Engineer: The target is MxaH from Methylocaldum, with this sequence: MAESAANAPDRVDKLRKAKFLNLTENEVAAEWLALQEHREDPSYRPSSGDIAEFEQRIKLLARYTQEDRRMVANRTVQTRDLLAEHDVHETLLTLLDGMADVAEAHVVGNYGTYCQWYVNLRQGRLDHRQALQQMMALKRAP

The starting minibinder is: MKLTEKEKEELNEILEILDNALFKVQGKIFNAEHSGADPEYLKRLKKIEKEIEKAIDKIEEILLNS

Here is the predicted structure of the unmutated complex.
Amino acid sequence: MAESAANAPDRVDKLRKAKFLNLTENEVAAEWLALQEHREDPSYRPSSGDIAEFEQRIKLLARYTQEDRRMVANRTVQTRDLLAEHDVHETLLTLLDGMADVAEAHVVGNYGTYCQWYVNLRQGRLDHRQALQQMMALKRAP
Amino acid sequence: MKLTEKEKEELNEILEILDNALFKVQGKIFNAEHSGADPEYLKRLKKIEKEIEKAIDKIEEILLNS
């Protein structure tokens, strides 16, 4: 009657493999980010503290940008992966912190657009801090 | 309508593809706005963005009603 839990994918393993969070998955966004930060370690299981680090950041960004937490998460992972394709390596936490500073400095905007702007600046040879400084200054100029 | 788990997975794969396209179009809109691109081109990019968003919404409606 009872099958071993070891024979079926568990919830965390299924979430680890998700490449995109749909509209029903808003509540697992922070946990998913923690898994994506450690995606090279299939044995990693996030602590409540790990999840809380991501939760506080995506809640802030979701409020600033008026987007769902899952969309903030999706865009952040997409941004990390796009940067890595061009040999620019940043952690998800570093990206979230930087985007929070940008979003705080600007009137409500589209989070994905800010992410693409950051990618363009990093590919243009600015480092992390330089890219953020330009984004915060340029919003006031345009 | 009731979806099998496989059908839900297939719709999620389509959502991922559409969402990646949305992200790229949003980048193109940003570049067009900051490069002084033809206003008609910018208008068409924004229309494309809206159409991708509508397609995503339709698939999400199917998933919610499953």

Analyst: Every structure and effect on binding here is a prediction, presumably a reasonable guess but not a measurement.

Engineer: What does p.Glu16Trp/p.Asp19Glu do in the binder's first helix?

Analyst: Computed binding goes down, so the starting design remains the running best. Trp16 lies against target Lys19 and Phe20, as the glutamate does. Glu19 keeps the salt bridge to target Arg75, but its hydrogen bond to target Gln78 now involves backbone. Packing also shifts around binder Phe23 and Phe30, and neither replacement can be blamed alone.

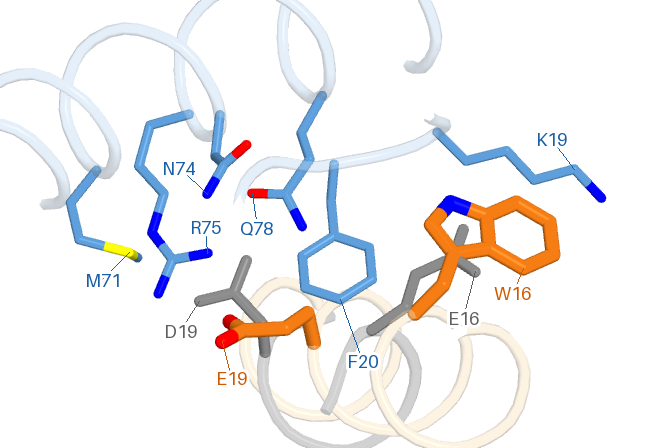
The replacements p.Glu16Trp/p.Asp19Glu, with old side chains in gray, new ones in orange, and target residues including Lys19, Phe20, Arg75 and Gln78 in blue. In every panel, a dashed line is a polar contact in that particular model; a bond that most other predictions lack is treated as absent in the text.

Engineer: What about p.Glu5Ile/p.Leu15Thr/p.Glu60Val, spanning both helices?

Analyst: Predicted binding is much weaker. Val60, on the second helix, still meets target Leu23 but cannot form the glutamate's salt bridge to target Arg70. Thr15 offers target Phe20 less hydrophobic surface than leucine, and Ile5 loses a faint contact with target Lys14. Any of these could contribute, and the mutant is dropped.

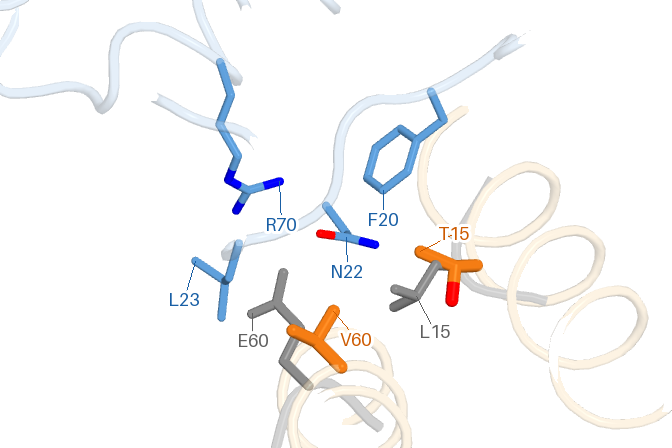
The replacements p.Leu15Thr/p.Glu60Val with target Phe20, Asn22, Leu23 and Arg70.

Engineer: And p.Glu16Phe by itself?

Analyst: It is predicted to strengthen binding and becomes the running best. Position 16 keeps the same target neighbors, Lys19 and Phe20, although binder Asp19 slips off Phe20. A phenyl ring probably suits the target's aromatic ring and the lysine's hydrocarbon stem better than a carboxylate does.

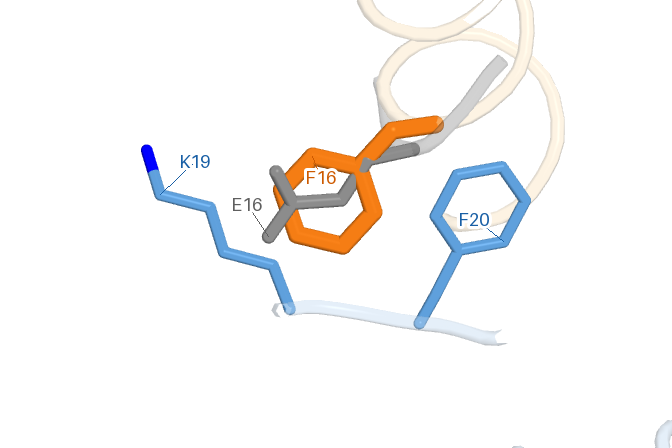
The replacement p.Glu16Phe beside target Lys19 and Phe20.

Engineer: How does p.Asp19Tyr/p.Leu22Val/p.Leu64Asp compare with that?

Analyst: It is far inferior by the score and is set aside. Tyr19 reaches target Phe20, Met71 and Arg70 but gives up the salt bridge to Arg75. On the second helix, Asp64 only grazes target Leu23, where leucine makes a hydrophobic contact. Binder position 22 stays peripheral, while binder Asn12 loses its hydrogen bond and Phe23 some packing. The tyrosine's new contacts apparently cannot cover these losses.

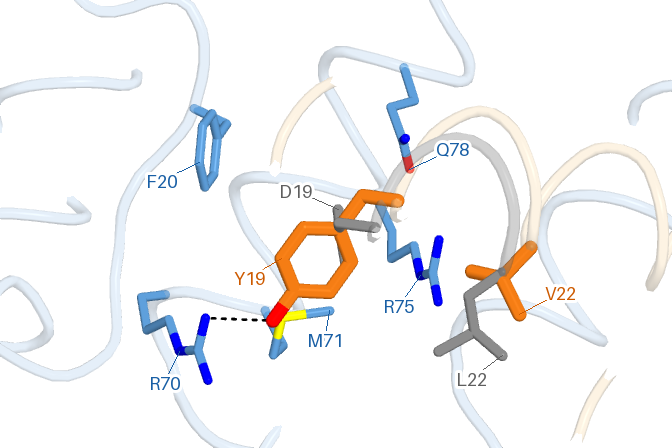
The replacements p.Asp19Tyr/p.Leu22Val among target Phe20, Arg70, Met71, Arg75 and Gln78.

Engineer: What happens with p.Asp19Glu alone?

Analyst: Computed binding drops sharply, so Asp19 stays. Glutamate retains the salt bridge to target Arg75 and adds contact with target Phe20, but the hydrogen bond to target Gln78 switches to one involving backbone, and binder Phe23 leaves target Gly112. Since the charge is the same, the extra methylene probably spoils the local geometry.

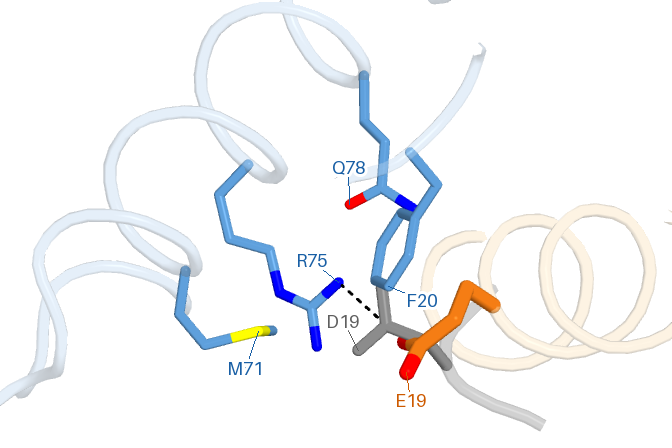
The replacement p.Asp19Glu with target Phe20, Met71, Arg75 and Gln78.

Engineer: What comes of p.Leu15Phe/p.Phe16Met/p.Phe23Leu, all in the first helix?

Analyst: This mutant is expected to hurt binding badly and is discarded. In the running best, positions 15 and 16 cover target Phe20, and Phe23 sits among target Arg75, Gln78, Cys115 and Gln116. The mutant cannot be placed reliably on the target, so there are no new contacts to explain the result.

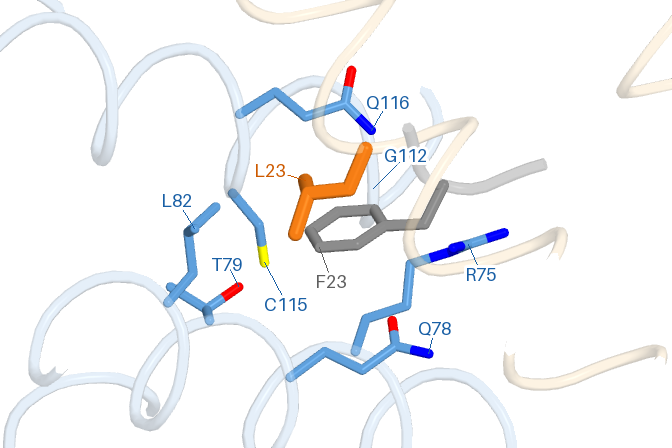
The replacement p.Phe23Leu with target residues including Arg75, Gln78, Cys115 and Gln116.

Engineer: And p.Gln26Glu/p.Glu60His, one on each helix?

Analyst: Predicted binding is stronger, and both enter the running best. Gln26 hardly reaches target Arg75, whereas the negatively charged Glu26 forms a salt bridge with it. His60 gives up the bridge to target Arg70, but stays against target Leu23 and hydrogen-bonds to its backbone. Either replacement could supply the gain.

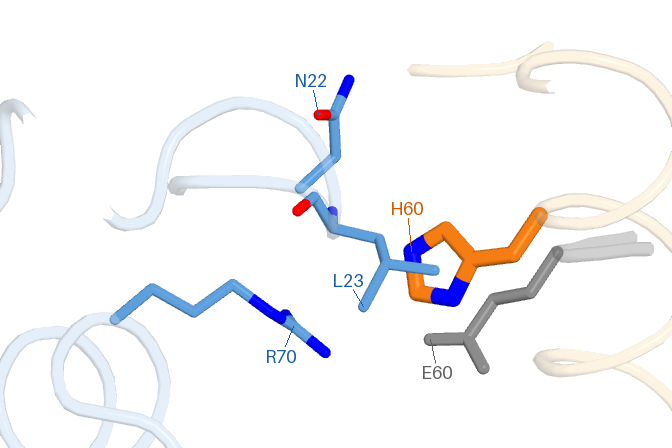
The replacement p.Glu60His near target Asn22, Leu23 and Arg70.

Engineer: How does p.Leu15Glu/p.Asp19Glu fare?

Analyst: It is predicted to weaken binding greatly and is not kept. Glu15 stays on target Phe20 and gains a salt bridge to target Arg70. Glu19 still pairs with target Arg75 but loses the hydrogen bond to Gln78, and binder Asn12 and His60 lose their hydrogen bonds too. The result fits the earlier cost of lengthening Asp19.

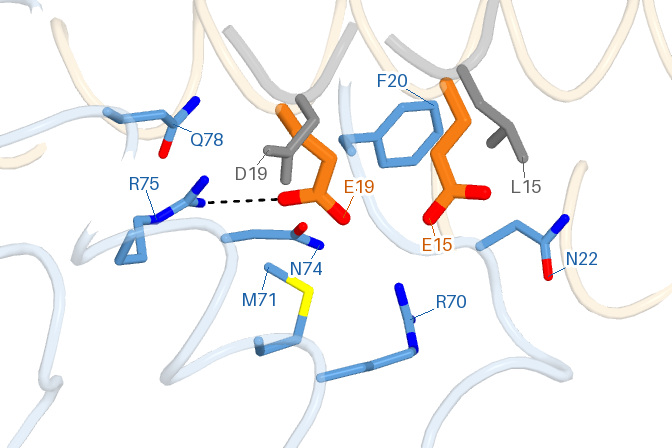
The replacements p.Leu15Glu/p.Asp19Glu with target residues including Phe20, Arg70, Arg75 and Gln78.

Engineer: What if the pair is p.Leu15Glu/p.Lys54Glu?

Analyst: Computed binding falls, and the running best stands. Glu15 touches target Phe20, this time without a salt bridge, and binder His60 loses its hydrogen bond. Position 54, on the second helix, has no stable target contact with either residue. A charge in place of leucine beside an aromatic ring is the likelier cause, though it is not isolated.

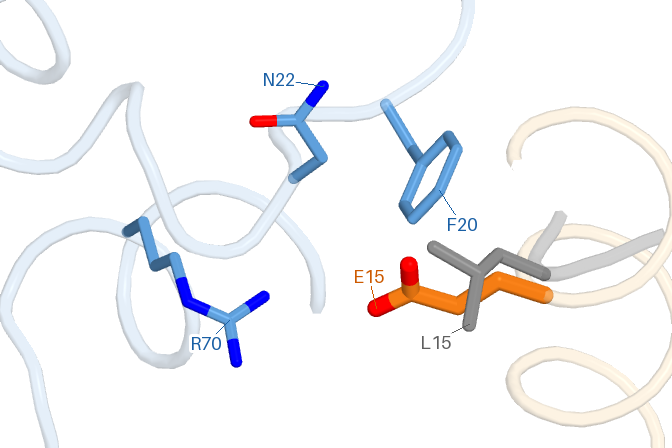
The replacement p.Leu15Glu beside target Phe20, Asn22 and Arg70.

Engineer: What is the prediction for p.Asn31Ser/p.His60Leu/p.Leu63Tyr?

Analyst: Predicted binding is far weaker, so none is retained. On the first helix, the shorter Ser31 loses asparagine's hydrogen bond to target Asn120. On the second, Leu60 touches target Leu23 but its side chain cannot hydrogen-bond, and binder Leu64 comes away from that same residue. Tyr63, like the leucine, only skims target Asn22. The cost may be spread over both helices.

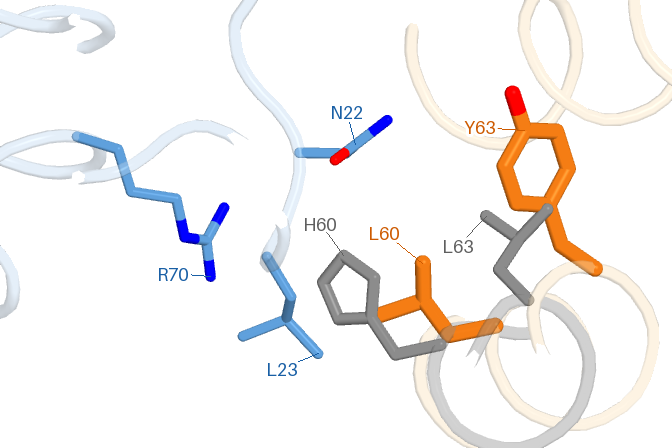
The replacements p.His60Leu/p.Leu63Tyr near target Asn22, Leu23 and Arg70.

Engineer: And p.Lys24Met/p.Phe30Val/p.His34Met, in the later part of the first helix?

Analyst: Computed binding goes up, and this mutant becomes the running best. Val30 keeps the phenylalanine's contacts with target Thr113 and Trp117, trading Pro142 for Gln116. Met34 lies on target Trp117 and Asn120, whereas histidine meets Pro142. Binder position 24 remains marginal, and His60 loses its hydrogen bond. A better fit around target Trp117 is plausible, but the credit belongs to the set.

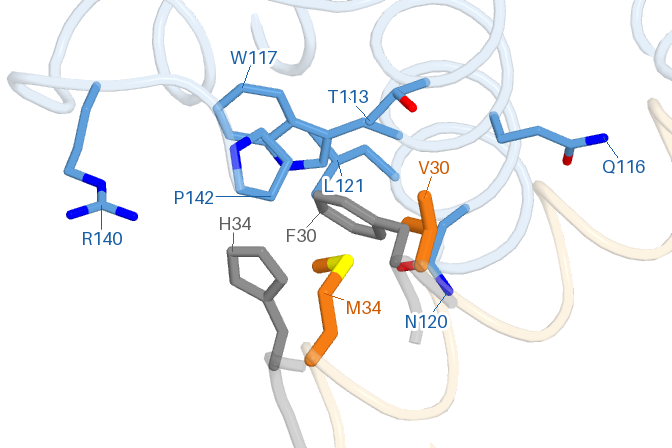
The replacements p.Phe30Val/p.His34Met with target residues including Thr113, Gln116, Trp117, Asn120 and Pro142.

Engineer: What does p.Asn12Tyr/p.Val30Ser do on that helix?

Analyst: It is inferior by the score and is left behind. Tyr12 rests against target Asn22 without the asparagine's hydrogen bond. Ser30 still meets target Thr113 and Gln116, but exchanges packing against Trp117 for a hydrogen bond to its backbone. The lost bond at 12 or the lost nonpolar surface at 30 could each be responsible.

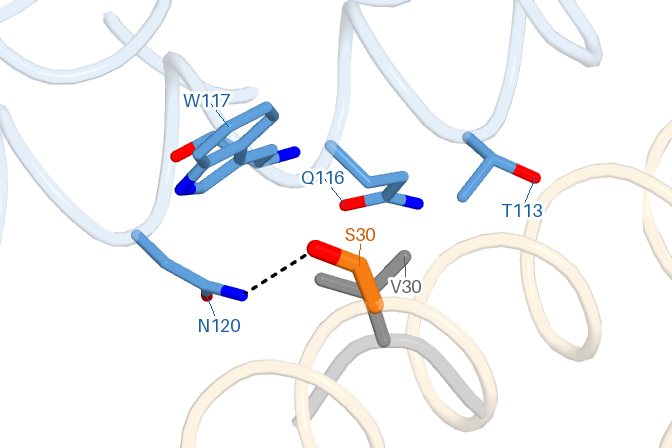
The replacement p.Val30Ser with target Thr113, Gln116, Trp117 and Asn120.

Engineer: How about p.Phe23Leu on its own?

Analyst: Computed binding falls steeply, so Phe23 stays. Phenylalanine contacts target Arg75, Gln78, Thr79, Cys115 and Gln116, with a backbone hydrogen bond to Gln116. Leucine keeps only Gln78, and binder Asn20 loses its hydrogen bond to that residue. Leucine seems too small to span these two helical stretches of the target.

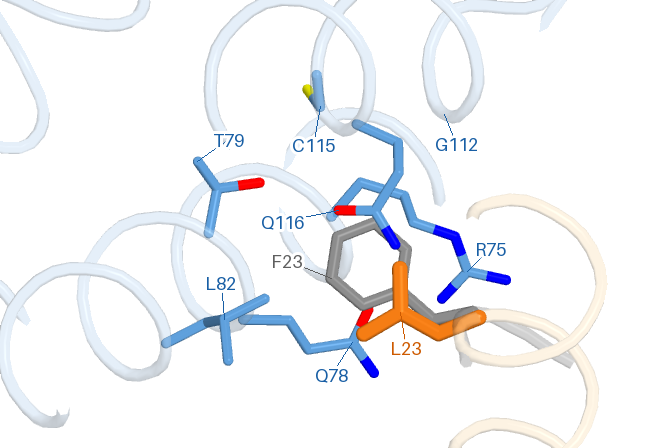
The replacement p.Phe23Leu amid target residues including Arg75, Gln78, Thr79, Cys115 and Gln116.

Engineer: And p.Val30Ile/p.Met34His?

Analyst: Predicted binding is about the same, and the running best is unchanged. Ile30 meets the same target residues as valine. His34 keeps target Trp117 but not Asn120, while binder His60 regains its hydrogen bond. Both positions appear to allow some variety, unless opposing effects cancel.

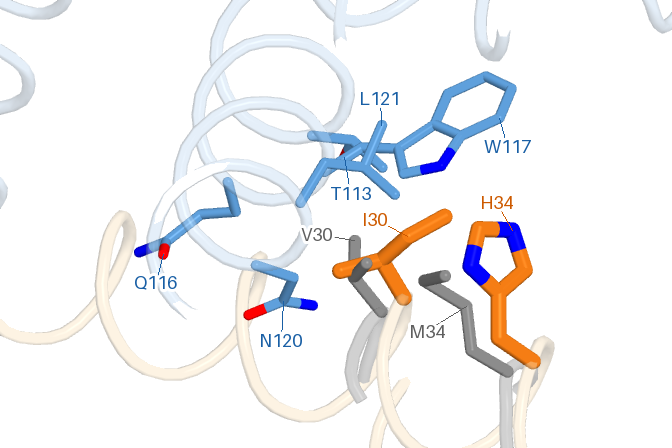
The replacements p.Val30Ile/p.Met34His beside target Thr113, Gln116, Trp117, Asn120 and Leu121.

Engineer: What does the charge reversal p.Glu26Lys do?

Analyst: Computed binding hardly moves, and Glu26 is kept. Lysine loses the salt bridge to target Arg75, but hydrogen-bonds to target Asn110 and rests on Gly112. The new contacts may compensate, or the bridge may be worth little, which cautions against crediting it with the earlier gain.

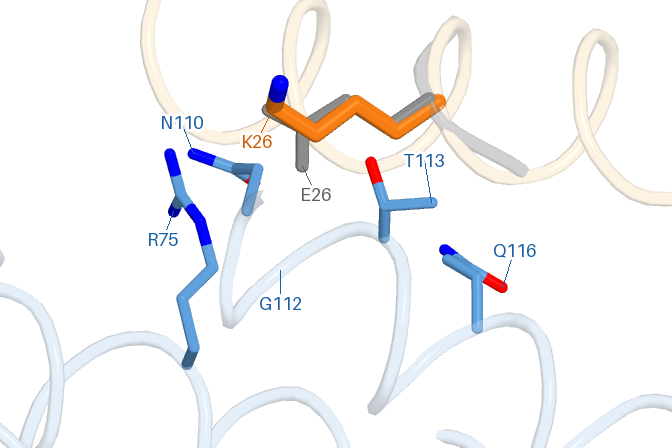
The replacement p.Glu26Lys with target residues including Arg75, Asn110 and Gly112.

Engineer: What about p.Met34Lys/p.Glu61Asp?

Analyst: The mutant is roughly level by the score and is not adopted. Lys34 retains methionine's contact with target Asn120 but loses Trp117. Position 61, on the second helix, makes no lasting target contact either way. This suggests that the contact between Met34 and the tryptophan is dispensable.

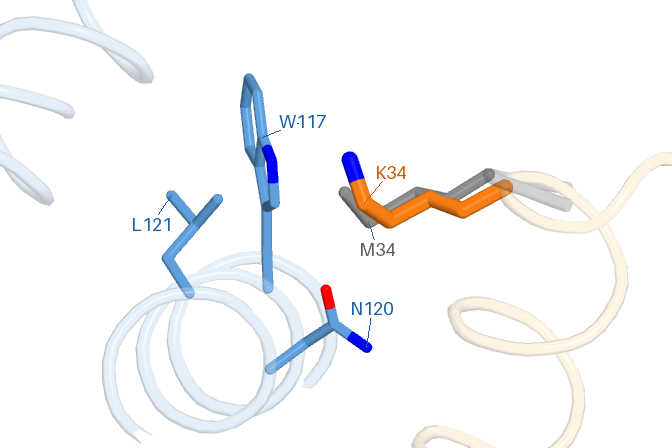
The replacement p.Met34Lys near target Trp117, Asn120 and Leu121.

Engineer: And p.Leu64Ile, near the end of the second helix?

Analyst: It is expected neither to help nor to hurt, so Leu64 remains. Both isomers lie against target Leu23, which seems to accept a hydrophobic partner with either branching pattern.

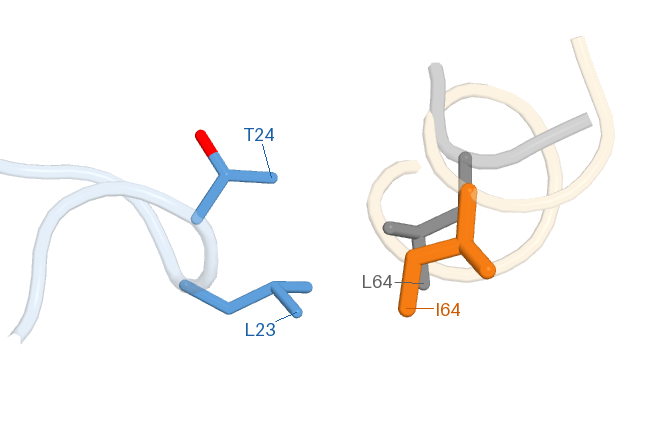
The replacement p.Leu64Ile beside target Leu23 and Thr24.

Engineer: How does p.Phe16Trp/p.Phe23Tyr do?

Analyst: Predicted binding is essentially unchanged, and both phenylalanines stay. Trp16 covers the same target Lys19 and Phe20. Tyr23 keeps target Arg75, Gln78 and Gln116, trades Cys115 for Leu82, and hydrogen-bonds to Thr79. Both sites seem to accept another aromatic ring, which also points toward Glu19 as the liability in the first mutant.

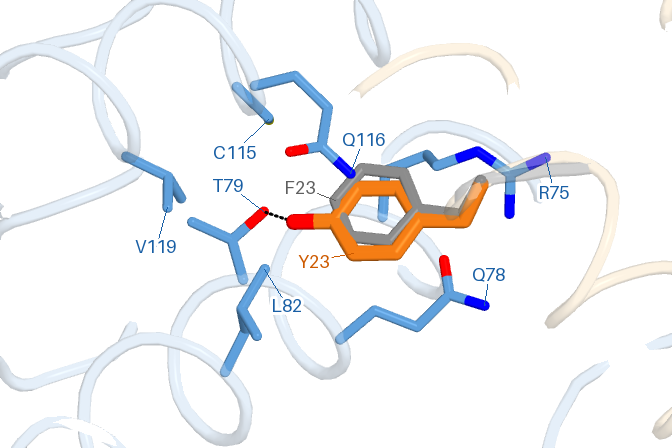
The replacement p.Phe23Tyr among target residues including Arg75, Gln78, Thr79, Leu82 and Gln116.

Engineer: What happens with p.Asn12Ser/p.Phe23Met?

Analyst: It is predicted to weaken binding severely and is rejected. Ser12 loses the hydrogen bond to target Asn22 and scarcely reaches it. Met23 holds target Arg75 and Gln78 but loses Thr79, Cys115 and Gln116. That resembles leucine at this position and suggests the ring matters, although Ser12 may share the blame.

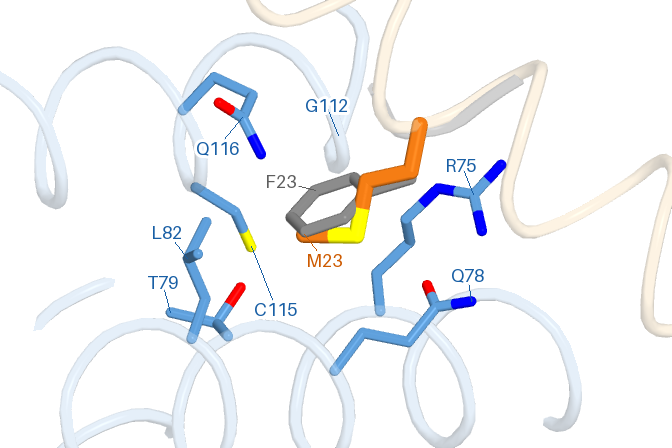
The replacement p.Phe23Met with target residues including Arg75, Gln78, Thr79, Cys115 and Gln116.

Engineer: Which design is best overall?

Analyst: It carries p.Glu16Phe/p.Lys24Met/p.Gln26Glu/p.Phe30Val/p.His34Met/p.Glu60His. Its predicted binding is far stronger than the starting design's, and its interface is modelled with confidence. Its sequence is: MKLTEKEKEELNEILFILDNALFMVEGKIVNAEMSGADPEYLKRLKKIEKEIEKAIDKIHEILLNS

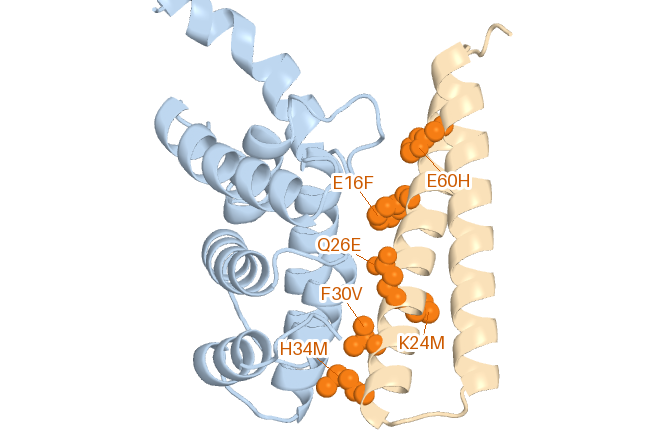
The whole final complex, with the target in pale blue, the binder in pale orange, and side chains that differ from the start as orange spheres.

Engineer: So what does this target want from a binder?

Analyst: Most clearly, the predictions favor an aromatic ring at binder position 23, spanning target Arg75, Gln78 and Gln116, and aspartate at 19, pairing with Arg75 and Gln78. They also favor an aromatic at 16 over target Lys19 and Phe20, and probably leucine at 15 beside it.

With less certainty, they favor valine or isoleucine at 30 against target Trp117, and histidine at 60 with leucine or isoleucine at 64 against target Leu23. Binder Asn12, Asn20 and Asn31 supply hydrogen bonds to target Asn22, Gln78 and Asn120 respectively, though none is tested alone. Binder positions 26 and 34 are more permissive.

The replacements to avoid are leucine and probably methionine at 23, and a longer side chain at 19, even one of the same charge. Polar or charged residues at 15, 30 and 64 also look unfavorable, although that evidence comes only from combined replacements.